# Mutating a minibinder against a Pseudoalteromonas GyrI-like protein

The target was the GyrI-like small molecule binding domain-containing protein from Pseudoalteromonas.

Target sequence: MFLAHGLWRVYMQPPYAYMSLKGAFNKEGVLAFQDDLRAYAGKFPAHSITYGVVDLSEFEMSTADSIEDTRQYFTGVTQRGLKHVDYVGANVLARHVLTQLWQGTATSITFYANMAELVSQQPQHEGNIKRLVEISFKHPD

Starting binder sequence: SLEEQLTPEERRVFRQLLRLYSDVFEDYGVPVTPAVEARLLAAIRAARDESAGKSSYERYLRYQRELVAALARIIEDHEQQ

All structures and binding outcomes described here were computed predictions, with no experimental measurements behind them.

## Round 1: L71S

The short version for L71S: likely worse binding. In the starting design, L71 on binder helix 4 only grazed target L93. With serine there, the binder could not be placed confidently on the target. Even that light hydrophobic contact may have mattered, or the leucine may have supported the binder's own fold. The starting design was kept.

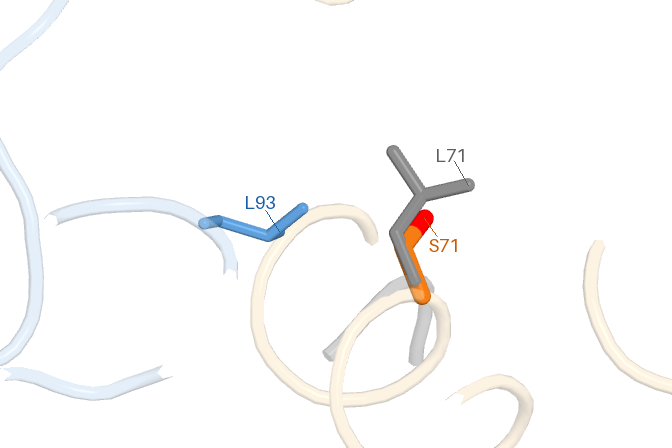
L71S beside target L93, with the old side chain in gray, the new one in orange and the target in blue. Only one of the repeated predictions is pictured each time, with dashes for its possible hydrogen bonds; only those that persist from model to model count as bonds in the text.

## Round 2: A72K

Relative to the starting design, A72K strengthened the predicted association with the target. Alanine on helix 4 had rested against target L93; lysine kept that contact and also reached target N91 in the adjoining loop. The longer side chain probably helped by covering more of this surface. A72K was carried forward.

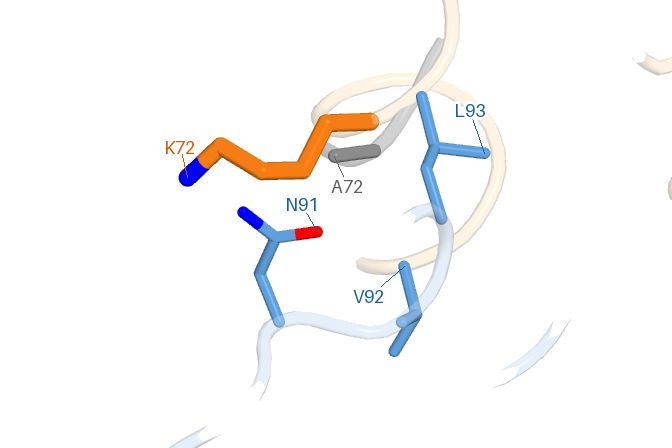
A72K with target N91, V92 and L93.

## Round 3: Y28W

The Y28W variant was predicted to be a far worse binder than the best design so far. Y28 on helix 2 had only brushed target V92, whereas tryptophan lay against both V92 and H96. Elsewhere, binder L71 lost its packing with target L93. The larger ring may have made its contacts at the expense of the neighboring helix's fit.

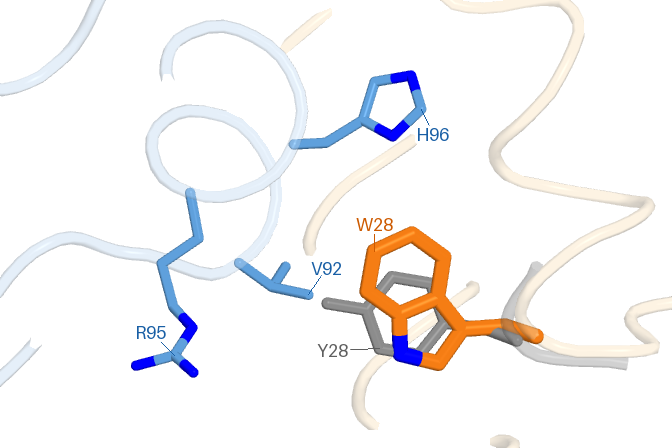
Y28W with target V92, R95 and H96.

## Round 4: Q16K

The short version for Q16K: likely much worse binding. Q16 on helix 1 had made marginal contact with target A64, and the lysine variant yielded no reliable model of the complex. So slight a contact did not explain so large a loss.

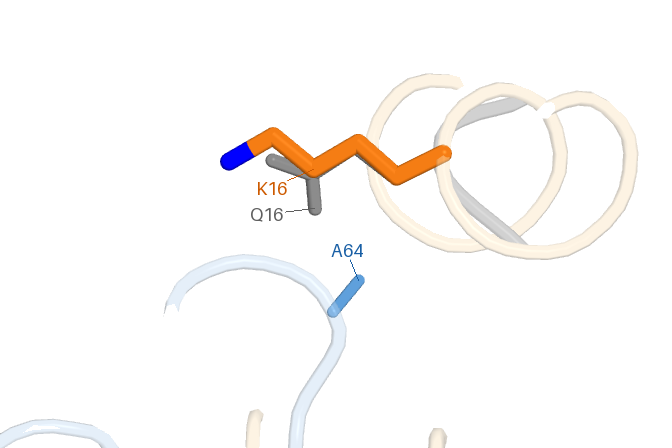
Q16K beside target A64.

## Round 5: V68I

Relative to the best design so far, V68I greatly weakened the predicted association. Valine on helix 4 had nestled against target M61 and L93, while isoleucine retained only M61. Both side chains are hydrophobic and beta-branched, which suggested that the site had little room for even one extra carbon.

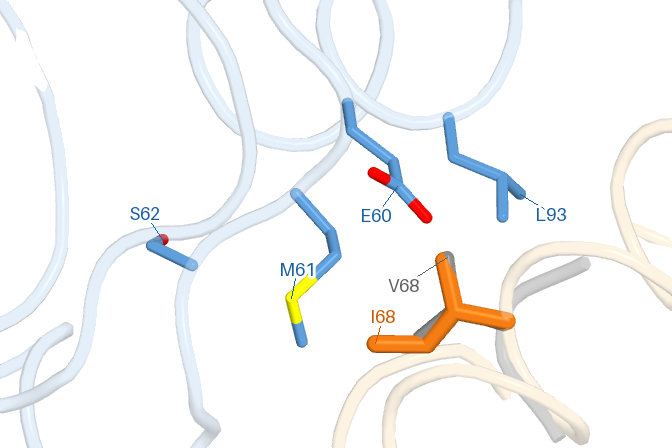
V68I with target E60, M61, S62 and L93.

## Round 6: Q64Y

The Q64Y variant was modelled as a much poorer binder than the best design so far. Q64 on helix 4 had packed against target T63 and hydrogen-bonded to the backbone of target A64. Tyrosine made both interactions and added target M61. However, binder Y60 lost its hydrogen bond to target D65, and binder K72 came away from target L93. Accommodating the ring apparently disturbed the wider interface.

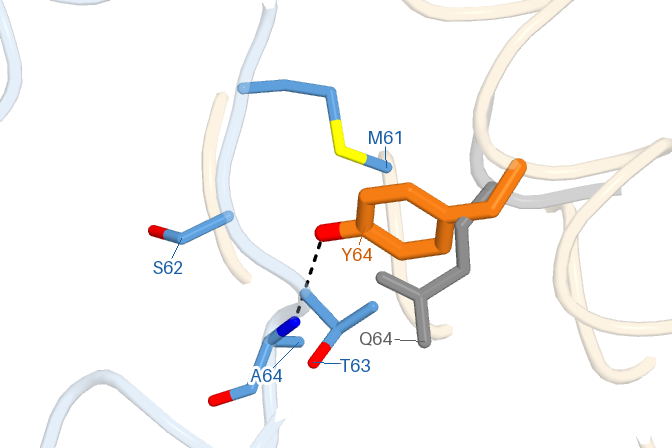
Q64Y with target M61, S62, T63 and A64.

## Round 7: V68L

The short version for V68L: likely far worse binding. Where valine had bridged target M61 and L93, leucine left the binder without a dependable placement. Together with V68I, this pointed to a size limit that moving the branch point did not relieve. The best design so far still carried only A72K.

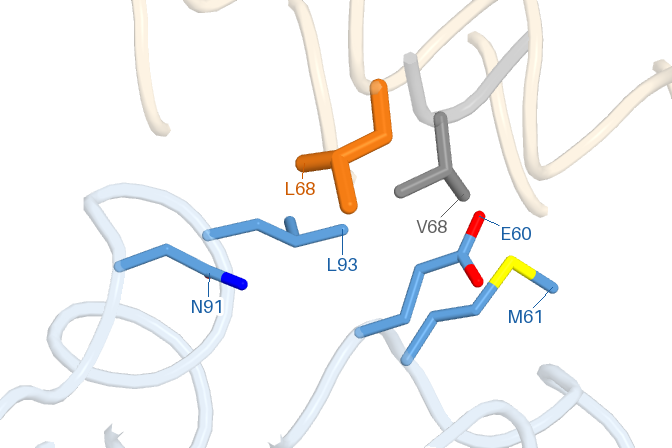
V68L with target E60, M61, N91 and L93.

## Round 8: E79L

Relative to the best design so far, E79L strengthened the computed association. This position near the end of helix 4 only skimmed target V92, both before and after mutation. The gains appeared elsewhere: the backbone of binder S22 hydrogen-bonded to target H96, binder D27 packed against that histidine, and binder Y28 hydrogen-bonded to the backbone of target V92. Replacing the charged glutamate may have let the binder settle differently along this target helix. E79L was carried forward with A72K.

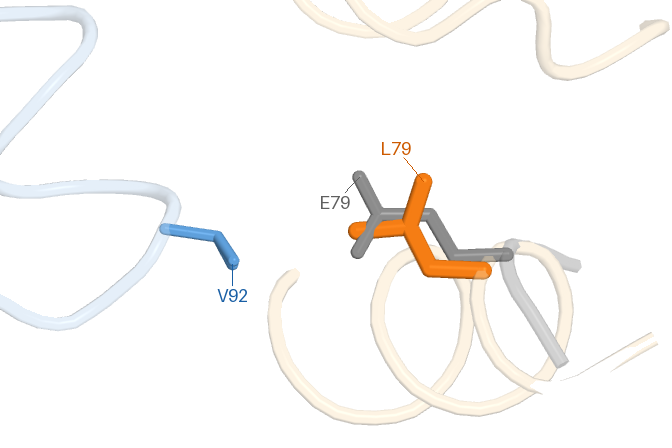
E79L beside target V92.

## Round 9: Y28F

The Y28F variant was predicted to bind worse than the best design so far. Phenylalanine still lay against target V92 but lacked the hydroxyl to bond with its backbone. Binder D23 gained hydrogen bonds to target H96 and Q100, and binder I75 reached target L93. In exchange, binder S22 lost its bond to H96, and binder V68 and L71 lost their packing with L93. Given the tryptophan result, both tyrosine's size and its hydroxyl seemed to matter.

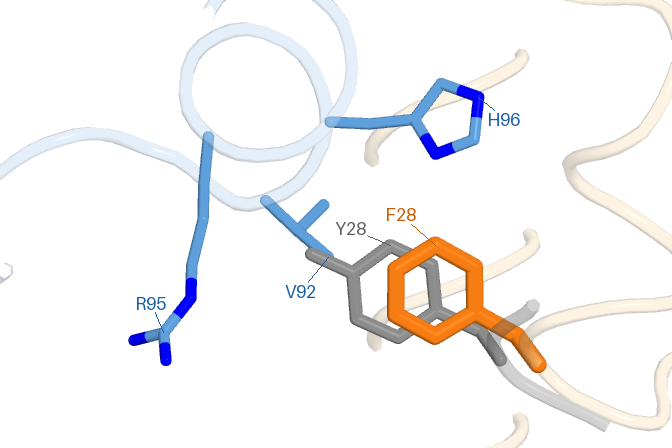
Y28F with target V92, R95 and H96.

## Round 10: L61F

The short version for L61F: likely no change in binding. Leucine on helix 4 had contacted target H5, and phenylalanine extended this to target A24, N26 and T63. Binder E58 gained a hydrogen bond to H5, while binder Y57 gained packing with target E28 but lost its hydrogen bond to N26. The gains and the loss may have cancelled, and leucine was retained.

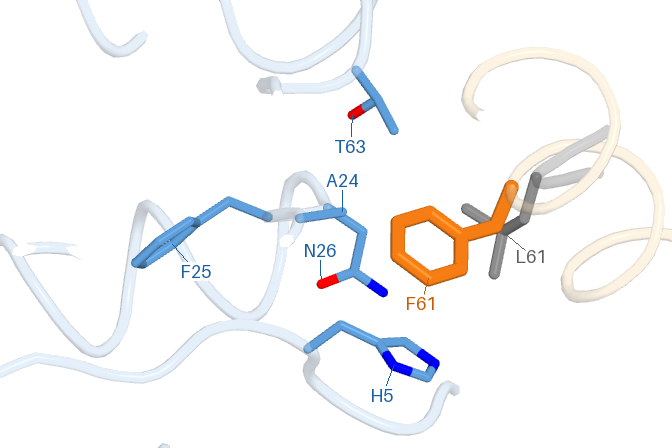
L61F with target H5, A24, F25, N26 and T63.

## Round 11: R65N

Relative to the best design so far, R65N sharply weakened the predicted association. Arginine on helix 4 had leaned on target A24 and formed a salt bridge with target E60. With asparagine, no convincing bound arrangement emerged. A short, neutral side chain presumably supplied neither the reach nor the charge for these partners.

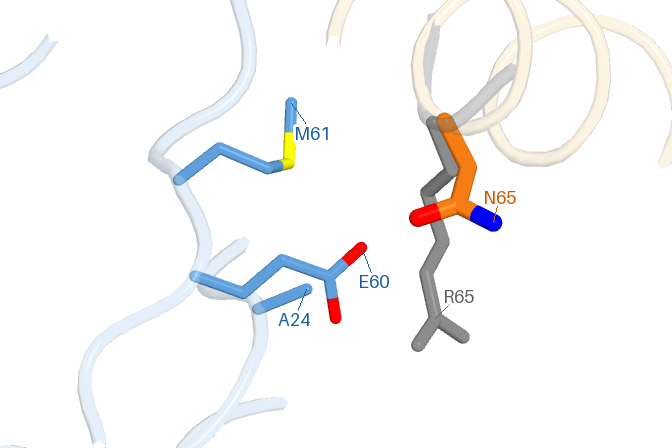
R65N, with the variant superimposed on the earlier design's pose, near target A24, E60 and M61.

## Round 12: Y21R

The Y21R variant was computed to be a far worse binder than the best design so far. Tyrosine on helix 1 had covered target L93 and V97, whereas arginine found no consistent partner. Binder L20 also lost target A64 and I67, and the bond from binder S22 to target H96 disappeared. New packing of binder V24 with L93 and binder K72 with target V92 did not compensate. A charged side chain appeared poorly suited to this hydrophobic patch.

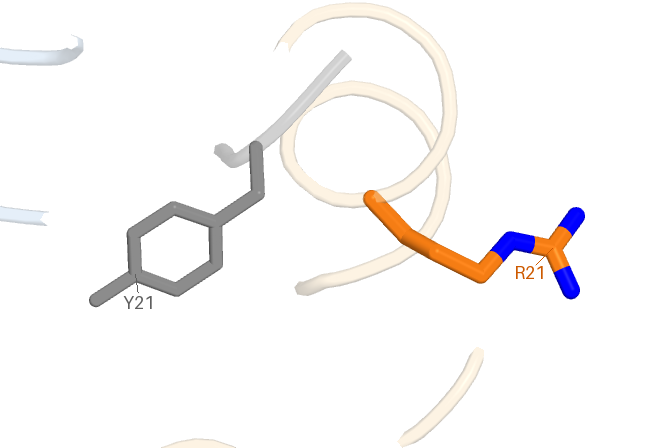
Y21R, with the old binder superimposed on the new pose and no target residue near enough to draw.

## Round 13: V68T

The short version for V68T: likely better binding. Threonine sat against target M61 and L93 just as valine had. It has nearly the same size and shape, consistent with the tight space inferred from isoleucine and leucine. No new hydrogen bond to the target appeared, so the contacts left the improvement itself unexplained. V68T joined A72K and E79L in the best design so far.

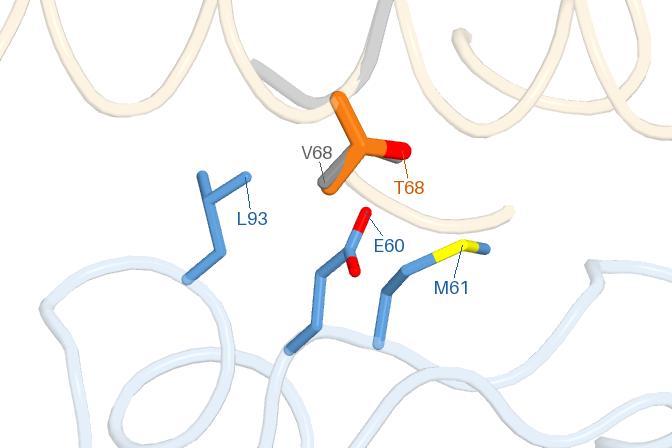
V68T with target E60, M61 and L93.

## Round 14: L17Y

Relative to the best design so far, L17Y weakened the modelled association. Leucine on helix 1 had lightly touched target A64, and tyrosine made only glancing contact with A64 and L93. Binder Y60 gained a hydrogen bond to the backbone of target D65. These changes did not account for the decline, though the ring may have fitted less well within the binder.

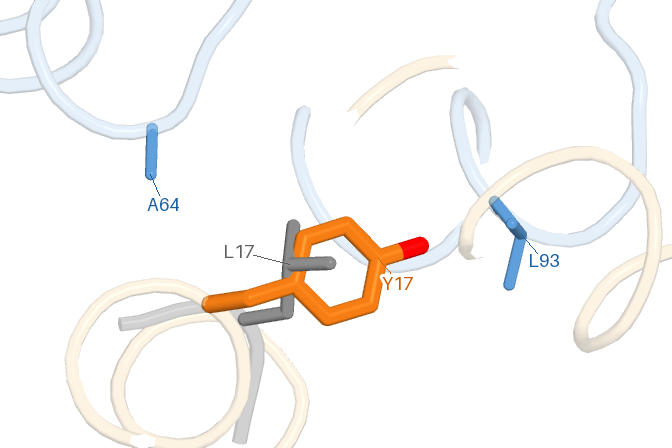
L17Y with target A64 and L93.

## Round 15: Q64R

The Q64R variant was expected to bind far worse than the best design so far. Glutamine had fitted against target T63 while bonding to the backbone of target A64; with arginine, the binder's position became uncertain. As with tyrosine, a larger side chain seemed hard to accommodate so close to the target backbone.

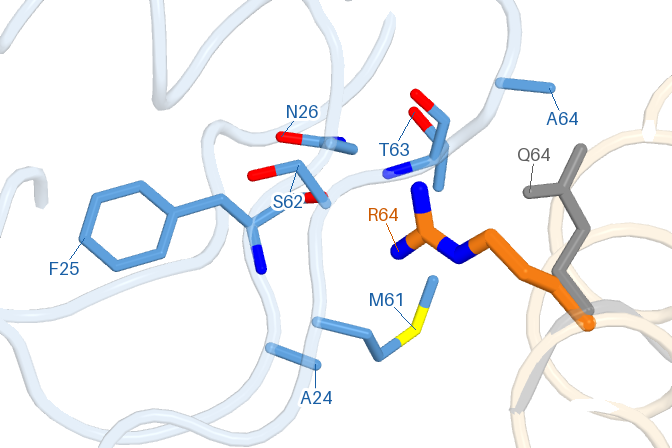
Q64R, with the variant superimposed on the earlier design's pose, near target A24, F25, N26, M61, S62, T63 and A64.

## Round 16: K72Q

The short version for K72Q: likely worse binding. Glutamine preserved lysine's contacts with target N91 and L93, but binder T68, one helical turn away, lost its packing with L93. Reaching N91 was evidently not the whole benefit. Lysine's length or charge may have accounted for its advantage over both alanine and glutamine, and it was kept.

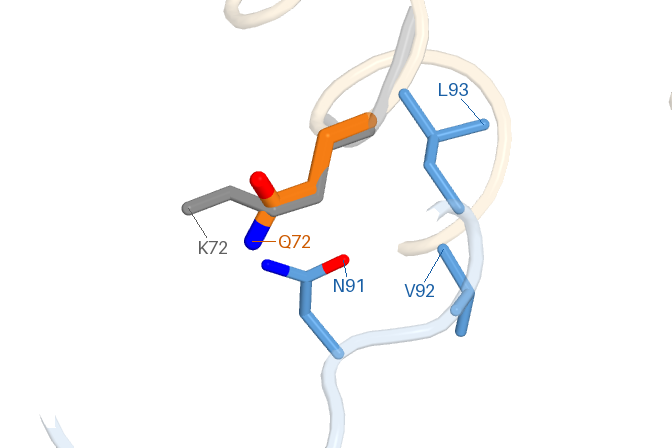
K72Q with target N91, V92 and L93.

## Round 17: A69R

Relative to the best design so far, A69R left the predicted association about the same. Alanine on helix 4 had no stable contact with the target. Arginine formed a salt bridge with target E60, and binder R65 gained packing against the same residue. Because R65 already paired with E60, a second positive charge may have had little to add. A69R was not adopted.

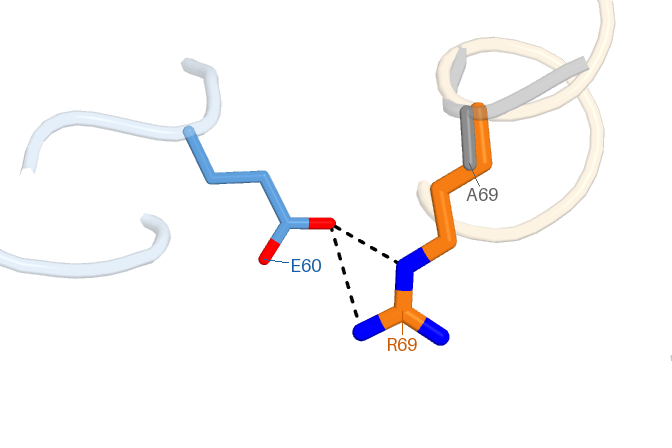
A69R beside target E60.

## Round 18: E76D

The E76D variant was predicted to be a much worse binder than the best design so far. Glutamate on helix 4 had rested against target V92, which the shorter aspartate scarcely reached. Also lost were the hydrogen bonds from binder S22 and Y28 to target H96 and V92, respectively, and the packing of binder T68 with target L93. With charge unchanged, the likely causes were reduced reach or aspartate's lower helix propensity.

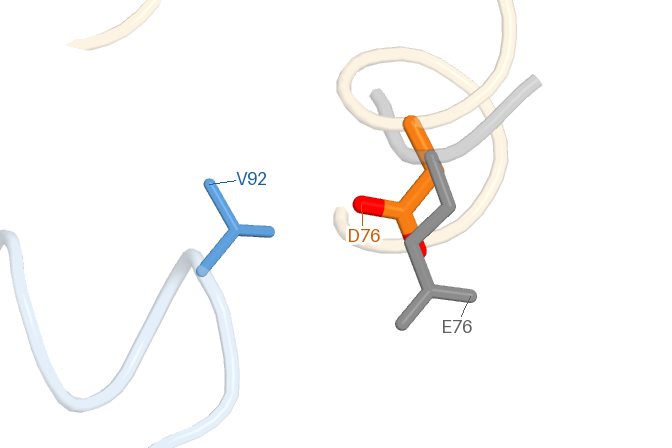
E76D beside target V92.

## The final design

The best design overall came from round 13 and combined V68T, A72K and E79L. It was predicted to bind far better than the starting design, and its interface was modelled with confidence.

Final binder sequence: SLEEQLTPEERRVFRQLLRLYSDVFEDYGVPVTPAVEARLLAAIRAARDESAGKSSYERYLRYQRELTAALKRIIEDHLQQ

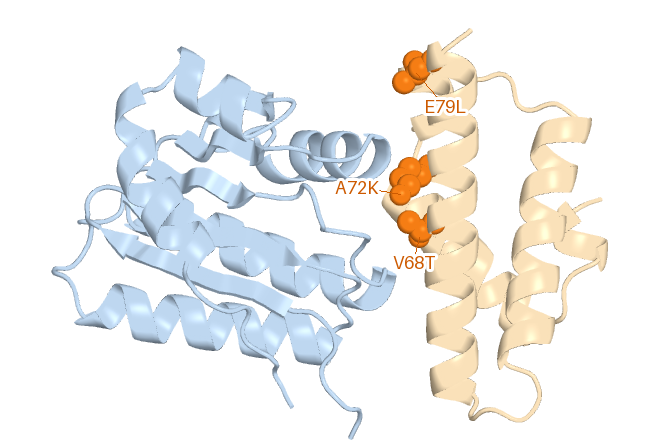
The whole final complex, with the target in pale blue, the binder in pale orange and the side chains that differ from the start as orange spheres.

## What the predictions favored for this target

Along the target helix bearing V92, L93, H96 and V97, the predictions favored hydrophobic coverage bordered by hydrogen bonds. Binder Y21 covered L93 and V97, and binder L20 linked V97 to target A64 and I67. Binder S22, V24 and D27 engaged H96, while binder position 28 did best with tyrosine, whose ring and hydroxyl both met V92. On binder helix 4, the preferred residues were leucine at 71 and a long lysine at 72 against L93, and glutamate at 76 alongside I75 against V92. Leucine at 79 appeared to help indirectly.

Along the target stretch from E60 to A64, the predictions favored closely matched size and chemistry. That meant glutamine at binder position 64 to bond with the target backbone, arginine at 65 to pair with E60, and a small beta-branched residue at 68, preferably threonine, against M61 and L93. Nearby, binder Y57 and L61 met target F2, H5 and N26, and position 61 tolerated phenylalanine.

The changes to avoid, by these predictions, were extra bulk at binder positions 17, 28, 64 and 68, positive charge at 16 and 21, removal of the hydroxyl at 28, and shorter side chains at 65, 71, 72 and 76. Extra contacts at the mutated residue were a poor guide on their own, since several came with no predicted benefit or with losses elsewhere in the interface.